Mutational analysis of a nanobody against a winged helix-turn-helix protein

The nanobody covers a surface of strands and adjoining loops, edged by helix, on a winged helix-turn-helix domain-containing protein from Solirubrobacterales. The structures and binding effects described here are computational estimates that still await experimental testing.

Target sequence, possibly a single domain: MTVPTDAESPYGRPARDRTVLQALVDEPGATLEQLAAATGIAARVLAPTLWRLEEERRVVHEAHRWFATEE

Starting nanobody: QVQLVESGGGLVQAGGTLKLSCAASGSISTINILAWYRQAPGKQRELVASIVRKGSTYYADSVKGRFTISKDNAENTLYLRMNSLKPEDTAVYYCKANIFREGGRESYWGQGTQVTVSS

Structure prediction before any mutation:
Amino acid sequence: MTVPTDAESPYGRPARDRTVLQALVDEPGATLEQLAAATGIAARVLAPTLWRLEEERRVVHEAHRWFATEE
Amino acid sequence: QVQLVESGGGLVQAGGTLKLSCAASGSISTINILAWYRQAPGKQRELVASIVRKGSTYYADSVKGRFTISKDNAENTLYLRMNSLKPEDTAVYYCKANIFREGGRESYWGQGTQVTVSS
């Protein structure tokens, strides 16, 4: 992450959230490792991102697999 | 607070078809993810298929192309159609619902329905 964010930065939290959500739309039920491979985002960044998105009710998980709640 | 009751299990020959149902006591339109799990003797319970509220689906590799998950919000029922059944599909099948609540997510499980596939 190279730029402190506003909503339009391609490297900030909103852009990362969109990247993760799109990857889950493209492959519902991806694991953390599959998402890391698909997005290029390190697993240690993805994990807290996914848990935060679940708190925000934008993703849900089952058996270590992740799903976007909206498309 | 949500009760789930599975039905439709039974004995079937290999190559056969079964349709499982999971009737919910409340509206399923607000449930964030519905899933079928199965547990074979001596094995851990495993995710078979899931459907999110808006309809996107997931299938385990072992059942992909043979099983179809679906739901009917008006009937408050989740379904699993199982085609081309194999002895390896023998298990107790469970319905699961997850709801977001103010204290986090809550899970509800059915009691299971036995599926036995004879060779």
């Amino acid at each position: 992450m190279t730029v402190p964010t506003d909503a339009e930065s391609p490297y900030g939290r909103p852009a990362r959230d969109r990247t993760v959500l799109q990857a889950l739309v493209d492959e519902p039920g991806a694991t953390l490792e599959q998402l890391a491979a698909a997005t290029g985002i390190a697993a240690r960044v993805l994990a807290p991102t996914l848990w935060r998105l679940e708190e925000e009710r934008r993703v849900v998980h089952e058996a270590h697999r992740w799903f976007a709640t909206e498309e | 607070q949500v009760q789930l009751v599975e039905s439709g299990g039974g004995l079937v020959q290999a190559g056969g078809t079964l349709k499982l149902s999971c009737a919910a006591s409340g509206s399923i339109s607000t449930i964030n993810i519905l899933a079928w799990y199965r547990q074979a003797p001596g094995k851990q319970r495993e995710l078979v298929a899931s459907i999110v509220r808006k309809g996107s689906t997931y299938y385990a590799d072992s059942v992909k192309g043979r099983f179809t998950i679906s739901k009917d919000n008006a009937e408050n029922t989740l379904y699993l159609r199982m085609n081309s059944l194999k002895p390896e599909d023998t298990a107790v099948y469970y319905c699961k619902a997850n709801i977001f609540r103010e204290g986090g997510r809550e899970s509800y499980w059915g009691q299971g329905t036995q599926v036995t596939v004879s060779s």

Numbering is sequential along each chain and follows no antibody scheme. On the target's strands, hydrophobic Val60 and Phe67 lie beside acidic Glu62, which meets binder Tyr37, Lys96, Asn98 and Arg105. Of the nanobody's binding loops, CDR1 sits over this centre, CDR2 reaches toward target Glu70, and CDR3 extends to target Glu54 and Arg57. Each variant mutates the baseline, the best nanobody so far, and is compared with it; mutations are kept only where stated.

(1) Changing Asn98 to Asp and Arg101 to Phe, both in CDR3, gives a far poorer predicted binder. Position 101 keeps its backbone hydrogen bond to target Arg57, whereas position 98 trades a hydrogen bond to target Glu62 for a negative charge beside it. Repulsion is the likely cause, although the mutations are not separated.

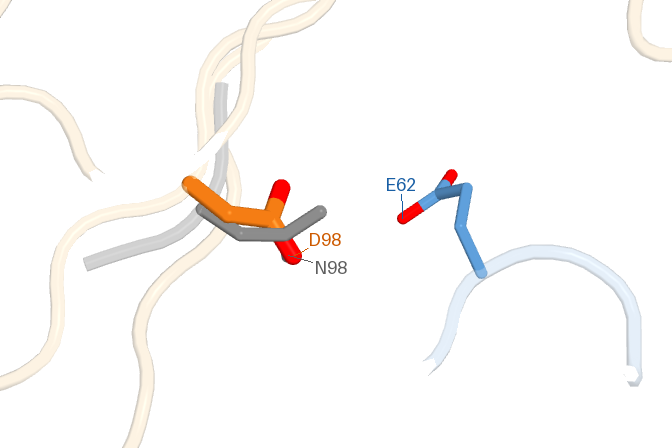
Asn98 to Asp beside target Glu62, with the old side chain gray, the new one orange and target residues blue. Dashes in these pictures mark polar contacts in a single prediction; a bond that most other predictions lack is treated as absent in the text.

(2) With Lys54 to Arg in CDR2 and Phe100 to Trp in CDR3, the ranking is essentially unchanged. Arg54 forms a salt bridge with target Glu70, but the larger ring at 100 no longer meets target Glu54, and the hydrogen bonds from binder Asn98 and Arg101 disappear. Gains and losses may cancel.

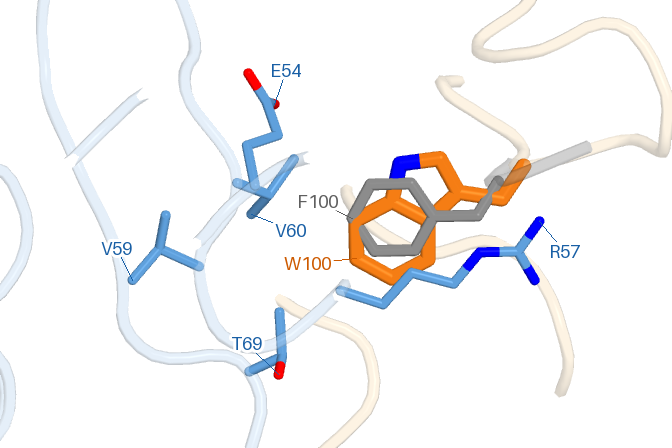
Phe100 to Trp among target Glu54, Arg57, Val60 and Thr69.

(3) Asn98 to Ser with Arg105 to Pro is predicted to impair binding severely. The original residues both bond to target Glu62, and Arg105 also engages target Glu54 and His61. Proline offers neither charge nor a hydrogen-bond donor and may distort CDR3, but the variant cannot be placed reliably, so its contacts are unknown.

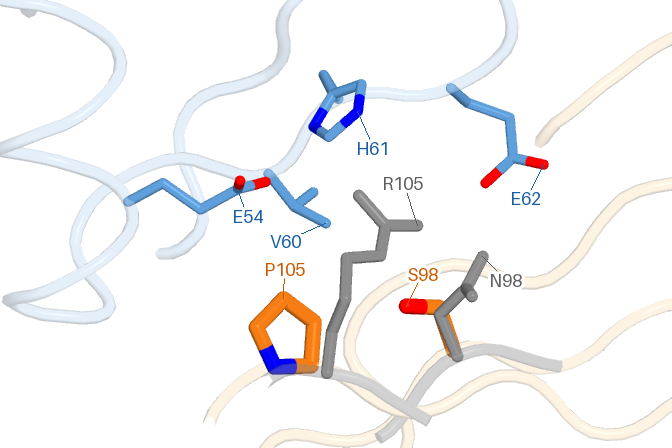
Arg105 to Pro and Asn98 to Ser with target Glu54, His61 and Glu62.

(4) The variant combining Ile33 to Arg in CDR1 and Tyr58 to His in CDR2 ranks far worse. Ile33 normally rests on target Val60, Glu62 and Phe67, and Tyr58 on target Gly29, Arg65 and Phe67. No dependable bound arrangement emerges, perhaps because both replacements are more polar partners for the phenyl ring.

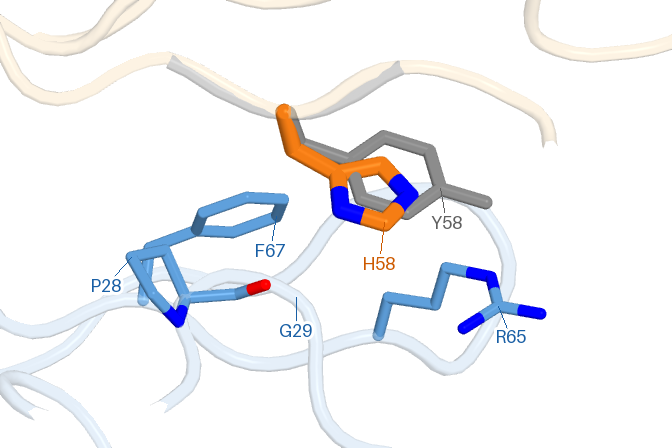
Tyr58 to His, overlaid on the baseline's pose, near target Gly29, Arg65 and Phe67.

(5) Lys54 to Arg alone leaves predicted binding about level. Both positive side chains merely graze target Thr69, Glu70 and Glu71, and the salt bridge of variant 2 does not recur.

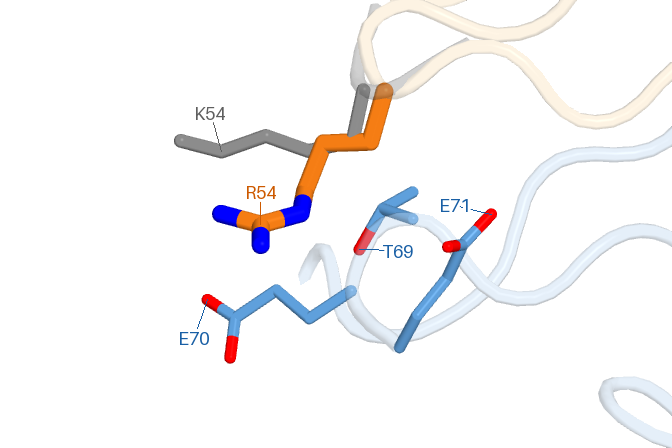
Lys54 to Arg near target Thr69, Glu70 and Glu71.

(6) Phe100 to Val ranks worse. The ring spans target Glu54, Arg57, Val60 and Thr69, of which valine reaches only Val60, and binder Arg101 loses its backbone bond to target Arg57. Hydrophobicity without reach appears insufficient here.

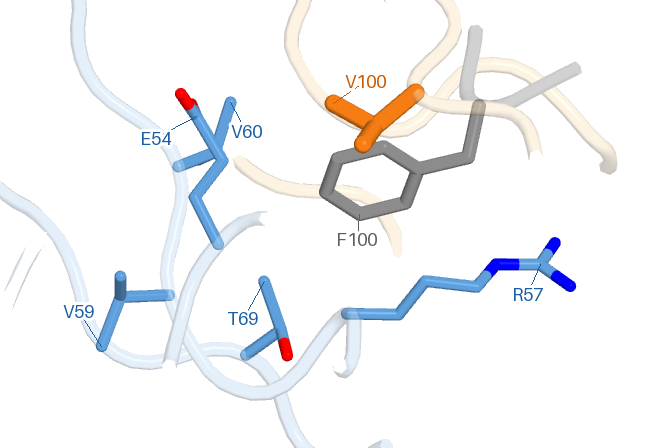
Phe100 to Val among target Glu54, Arg57, Val60 and Thr69.

(7) Mutating Arg53 to Lys in CDR2 makes little difference to the ranking. The salt bridge to target Glu70 goes, and lysine finds no lasting partner. This peripheral ion pair probably contributes little, as is common where water competes for the charges.

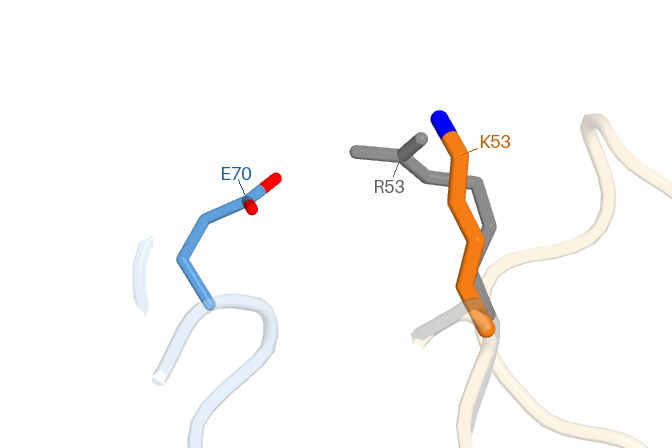
Arg53 to Lys beside target Glu70.

(8) Ser56 to Asn and Tyr58 to Val, both in CDR2, yield a poorer predicted binder. Asn56 settles against target Pro28, which serine hardly reaches. Val58 still touches target Arg65 and Phe67, but lacks tyrosine's contact with target Gly29 and its hydrogen bond to Arg65, losses that plausibly outweigh the gain.

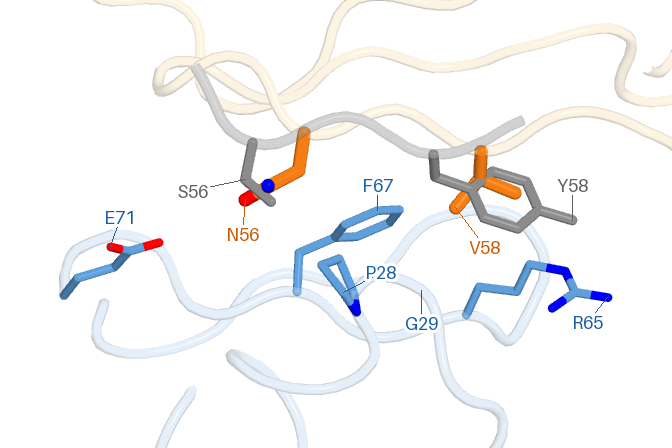
Tyr58 to Val and Ser56 to Asn with target Pro28, Gly29, Arg65 and Phe67.

(9) Together, Val52 to Ile in CDR2 and Asn98 to His are predicted to impair binding. Ile52 keeps target Phe67 and adds Glu71, while His98 retains the hydrogen bond to target Glu62 and also packs against it. Binder Ile33 loses contact with that glutamate, which might reflect crowding, but the contacts offer no clear explanation.

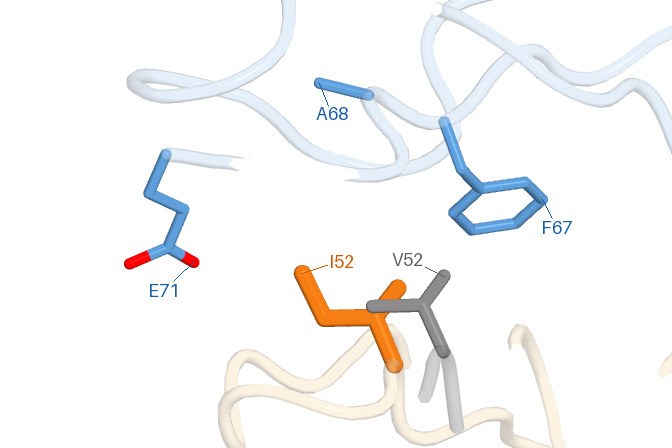
Val52 to Ile near target Phe67, Ala68 and Glu71.

(10) On its own, Ile33 to Arg ranks worse. Arginine gains a salt bridge to target Glu62 but leaves target Val60, and hydrogen bonds vanish from binder Asn98 to Glu62 and from binder Arg105 to target His61. The new charge seems to disturb an already well-supplied polar network.

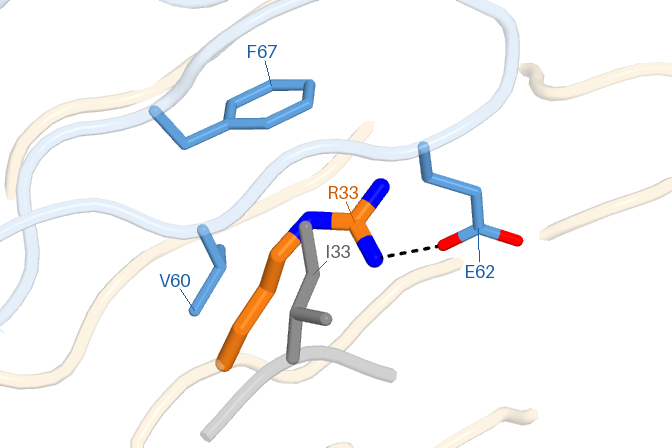
Ile33 to Arg against target Val60, Glu62 and Phe67.

(11) Changing Ile33 to Leu and Asn98 to Ile gives a better predicted binder, which becomes the baseline. Leu33 keeps the same partners, while Ile98 replaces the hydrogen bond to target Glu62 with packing against both it and target Val60. Nonpolar cover may suit this spot because other binder residues still satisfy the carboxylate, though either mutation could be responsible.

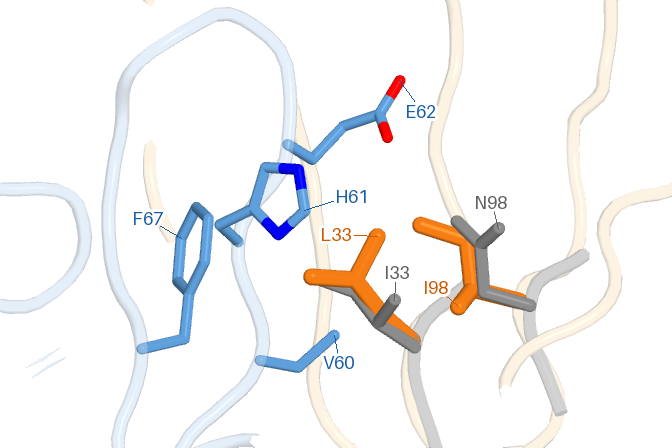
Ile33 to Leu and Asn98 to Ile with target Val60, Glu62 and Phe67.

(12) Reverting Leu33 to Ile while changing Arg105 to Lys produces a variant that ranks far worse. Lysine preserves bonds to target Glu54 and His61 but loses the salt bridge to Glu62 and the packing on His61. Ile33 also draws away from target Glu62. Arginine's broad guanidinium group probably spans both glutamates as lysine cannot, although the reversion may share the cost.

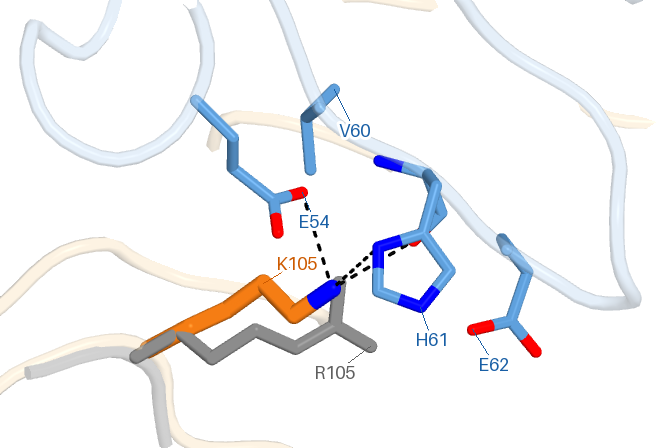
Arg105 to Lys with target Glu54, His61 and Glu62.

(13) Glu102 to Gly in CDR3 is predicted to be roughly neutral. Either residue only brushes target Arg57. The backbone bond from binder Arg101 to that arginine lapses, suggesting that it is dispensable.

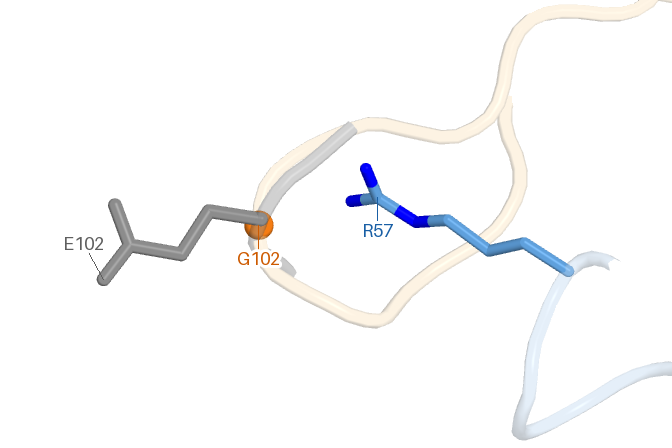
Glu102 to Gly near target Arg57.

(14) Leu33 to Ile paired with Ile98 to Asp makes a much poorer predicted binder. The baseline residues both cover target Val60 and Glu62, whereas the variant has no trustworthy placement. In effect it is the starting design with Asp98, which strengthens the case for repulsion by target Glu62.

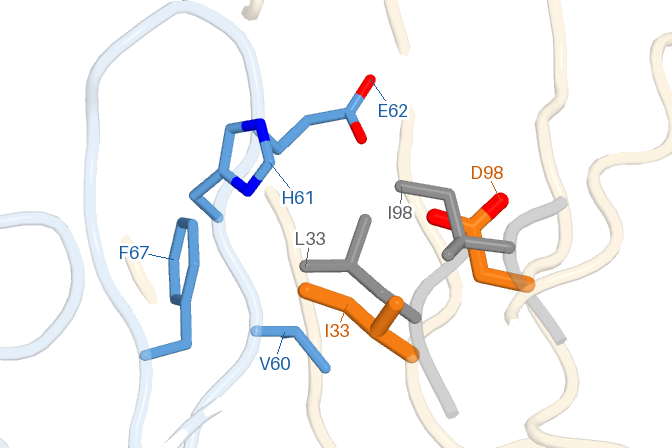
Leu33 to Ile and Ile98 to Asp with target Val60, Glu62 and Phe67.

(15) Ser50 to Asn in CDR2 ranks worse. Asparagine presses on target Phe67, which serine scarcely meets. Added contact does not itself explain the decline, but burying an amide against a nonpolar ring may be costly.

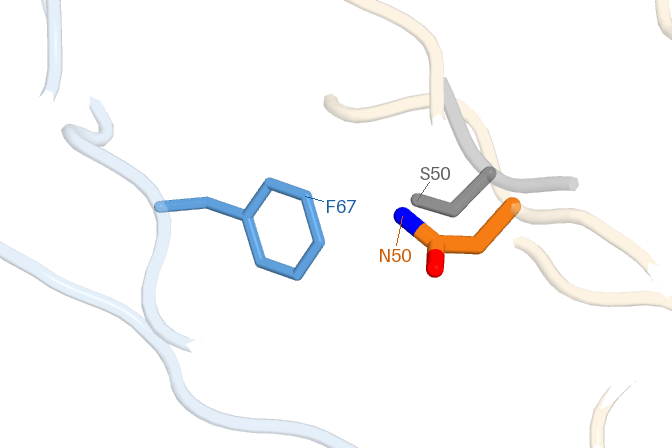
Ser50 to Asn beside target Phe67.

(16) Asn32 to Val in CDR1 is predicted to improve binding and is carried forward. Asparagine has no stable partner, while valine lies against target Val60, apparently enlarging the hydrophobic centre. Elsewhere, binder Ser56 comes to rest on target Pro28.

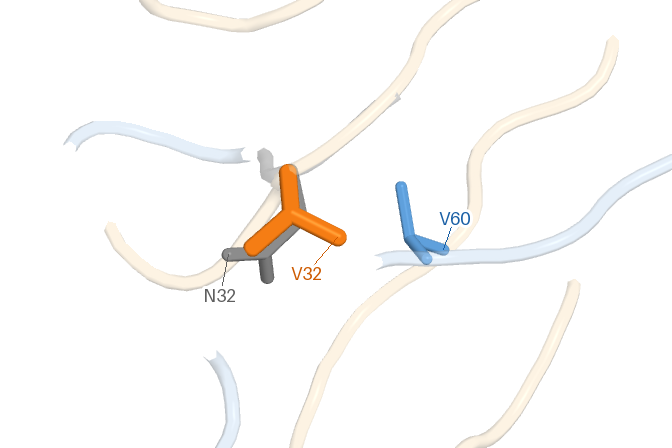
Asn32 to Val beside target Val60.

(17) With Val52 to Thr and Ser56 to Arg, the nanobody ranks better, and both mutations enter the baseline. Threonine, similar in shape to valine, stays on target Phe67. Arg56 extends beyond target Pro28 to Val25 and Glu71, hydrogen-bonding to the backbone of the latter. That reach is the likelier source of the gain, though it is not tested alone.

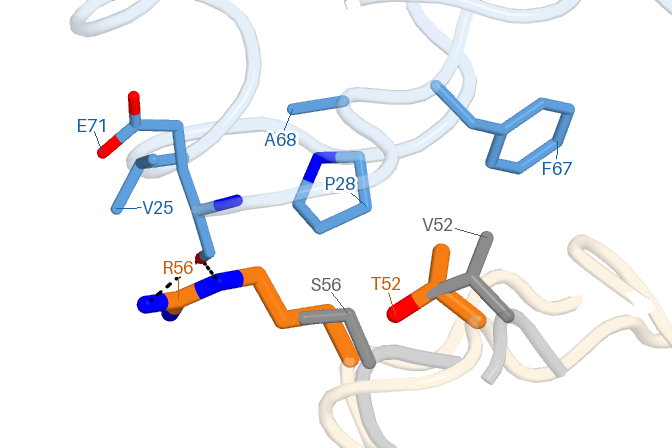
Ser56 to Arg and Val52 to Thr with target Val25, Pro28, Phe67 and Glu71.

(18) Lys54 to Glu with Tyr58 to Leu is predicted to impair binding greatly. The new glutamate replaces a positive charge beside target Glu70, and binder Arg53 and Arg56 lose their bonds to target Glu70 and Glu71, respectively. Leu58 keeps tyrosine's packing partners but not its hydrogen bond to target Arg65. Repulsion and the missing hydroxyl may both matter.

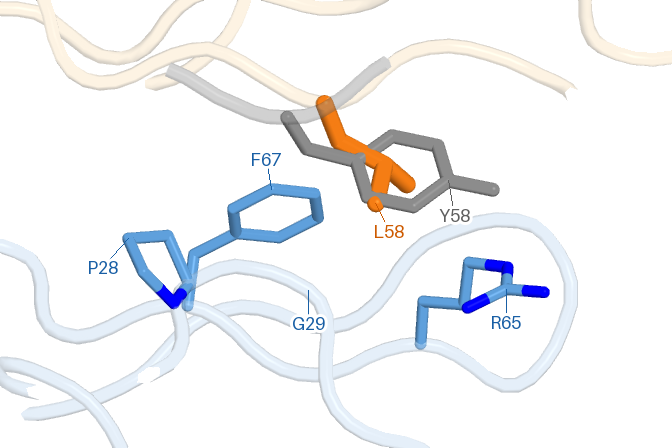
Tyr58 to Leu near target Gly29, Arg65 and Phe67.

(19) On this baseline, Lys54 to Arg ranks about the same. Both residues lie along target Glu70 and Glu71, and arginine adds a hydrogen bond to the Glu70 backbone without evident benefit. Either positive side chain seems adequate.

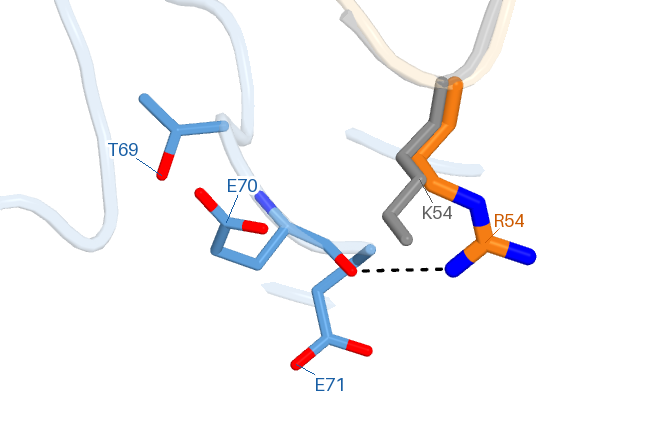
Lys54 to Arg alongside target Thr69, Glu70 and Glu71.

The best design overall is variant 17, which ranks far better than the start. It carries Asn32 to Val, Ile33 to Leu, Val52 to Thr, Ser56 to Arg and Asn98 to Ile, and its interface is predicted with confidence.

Final nanobody: QVQLVESGGGLVQAGGTLKLSCAASGSISTIVLLAWYRQAPGKQRELVASITRKGRTYYADSVKGRFTISKDNAENTLYLRMNSLKPEDTAVYYCKAIIFREGGRESYWGQGTQVTVSS

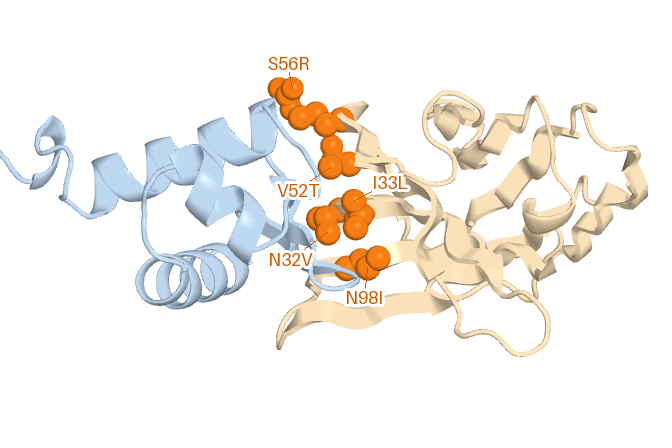
The final complex, with the target pale blue, the binder pale orange and side chains that differ from the start as orange spheres.

Against this target, the predictions favor aliphatic side chains at binder positions 32, 33 and 98, covering the patch formed by target Val60, Glu62 and Phe67, while binder Tyr37, Lys96 and Arg105 supply the glutamate's polar partners. Around this centre, they favor a binder with a large aromatic residue at 100, tyrosine at 58, small residues at 50 and 52, and a long, positive arginine at 56, with lysine or arginine serving equally at 53 and 54. They argue against acidic residues at 98 and probably 54, arginine at 33, and replacing Arg105. An added salt bridge or hydrogen bond does not by itself make a better predicted binder.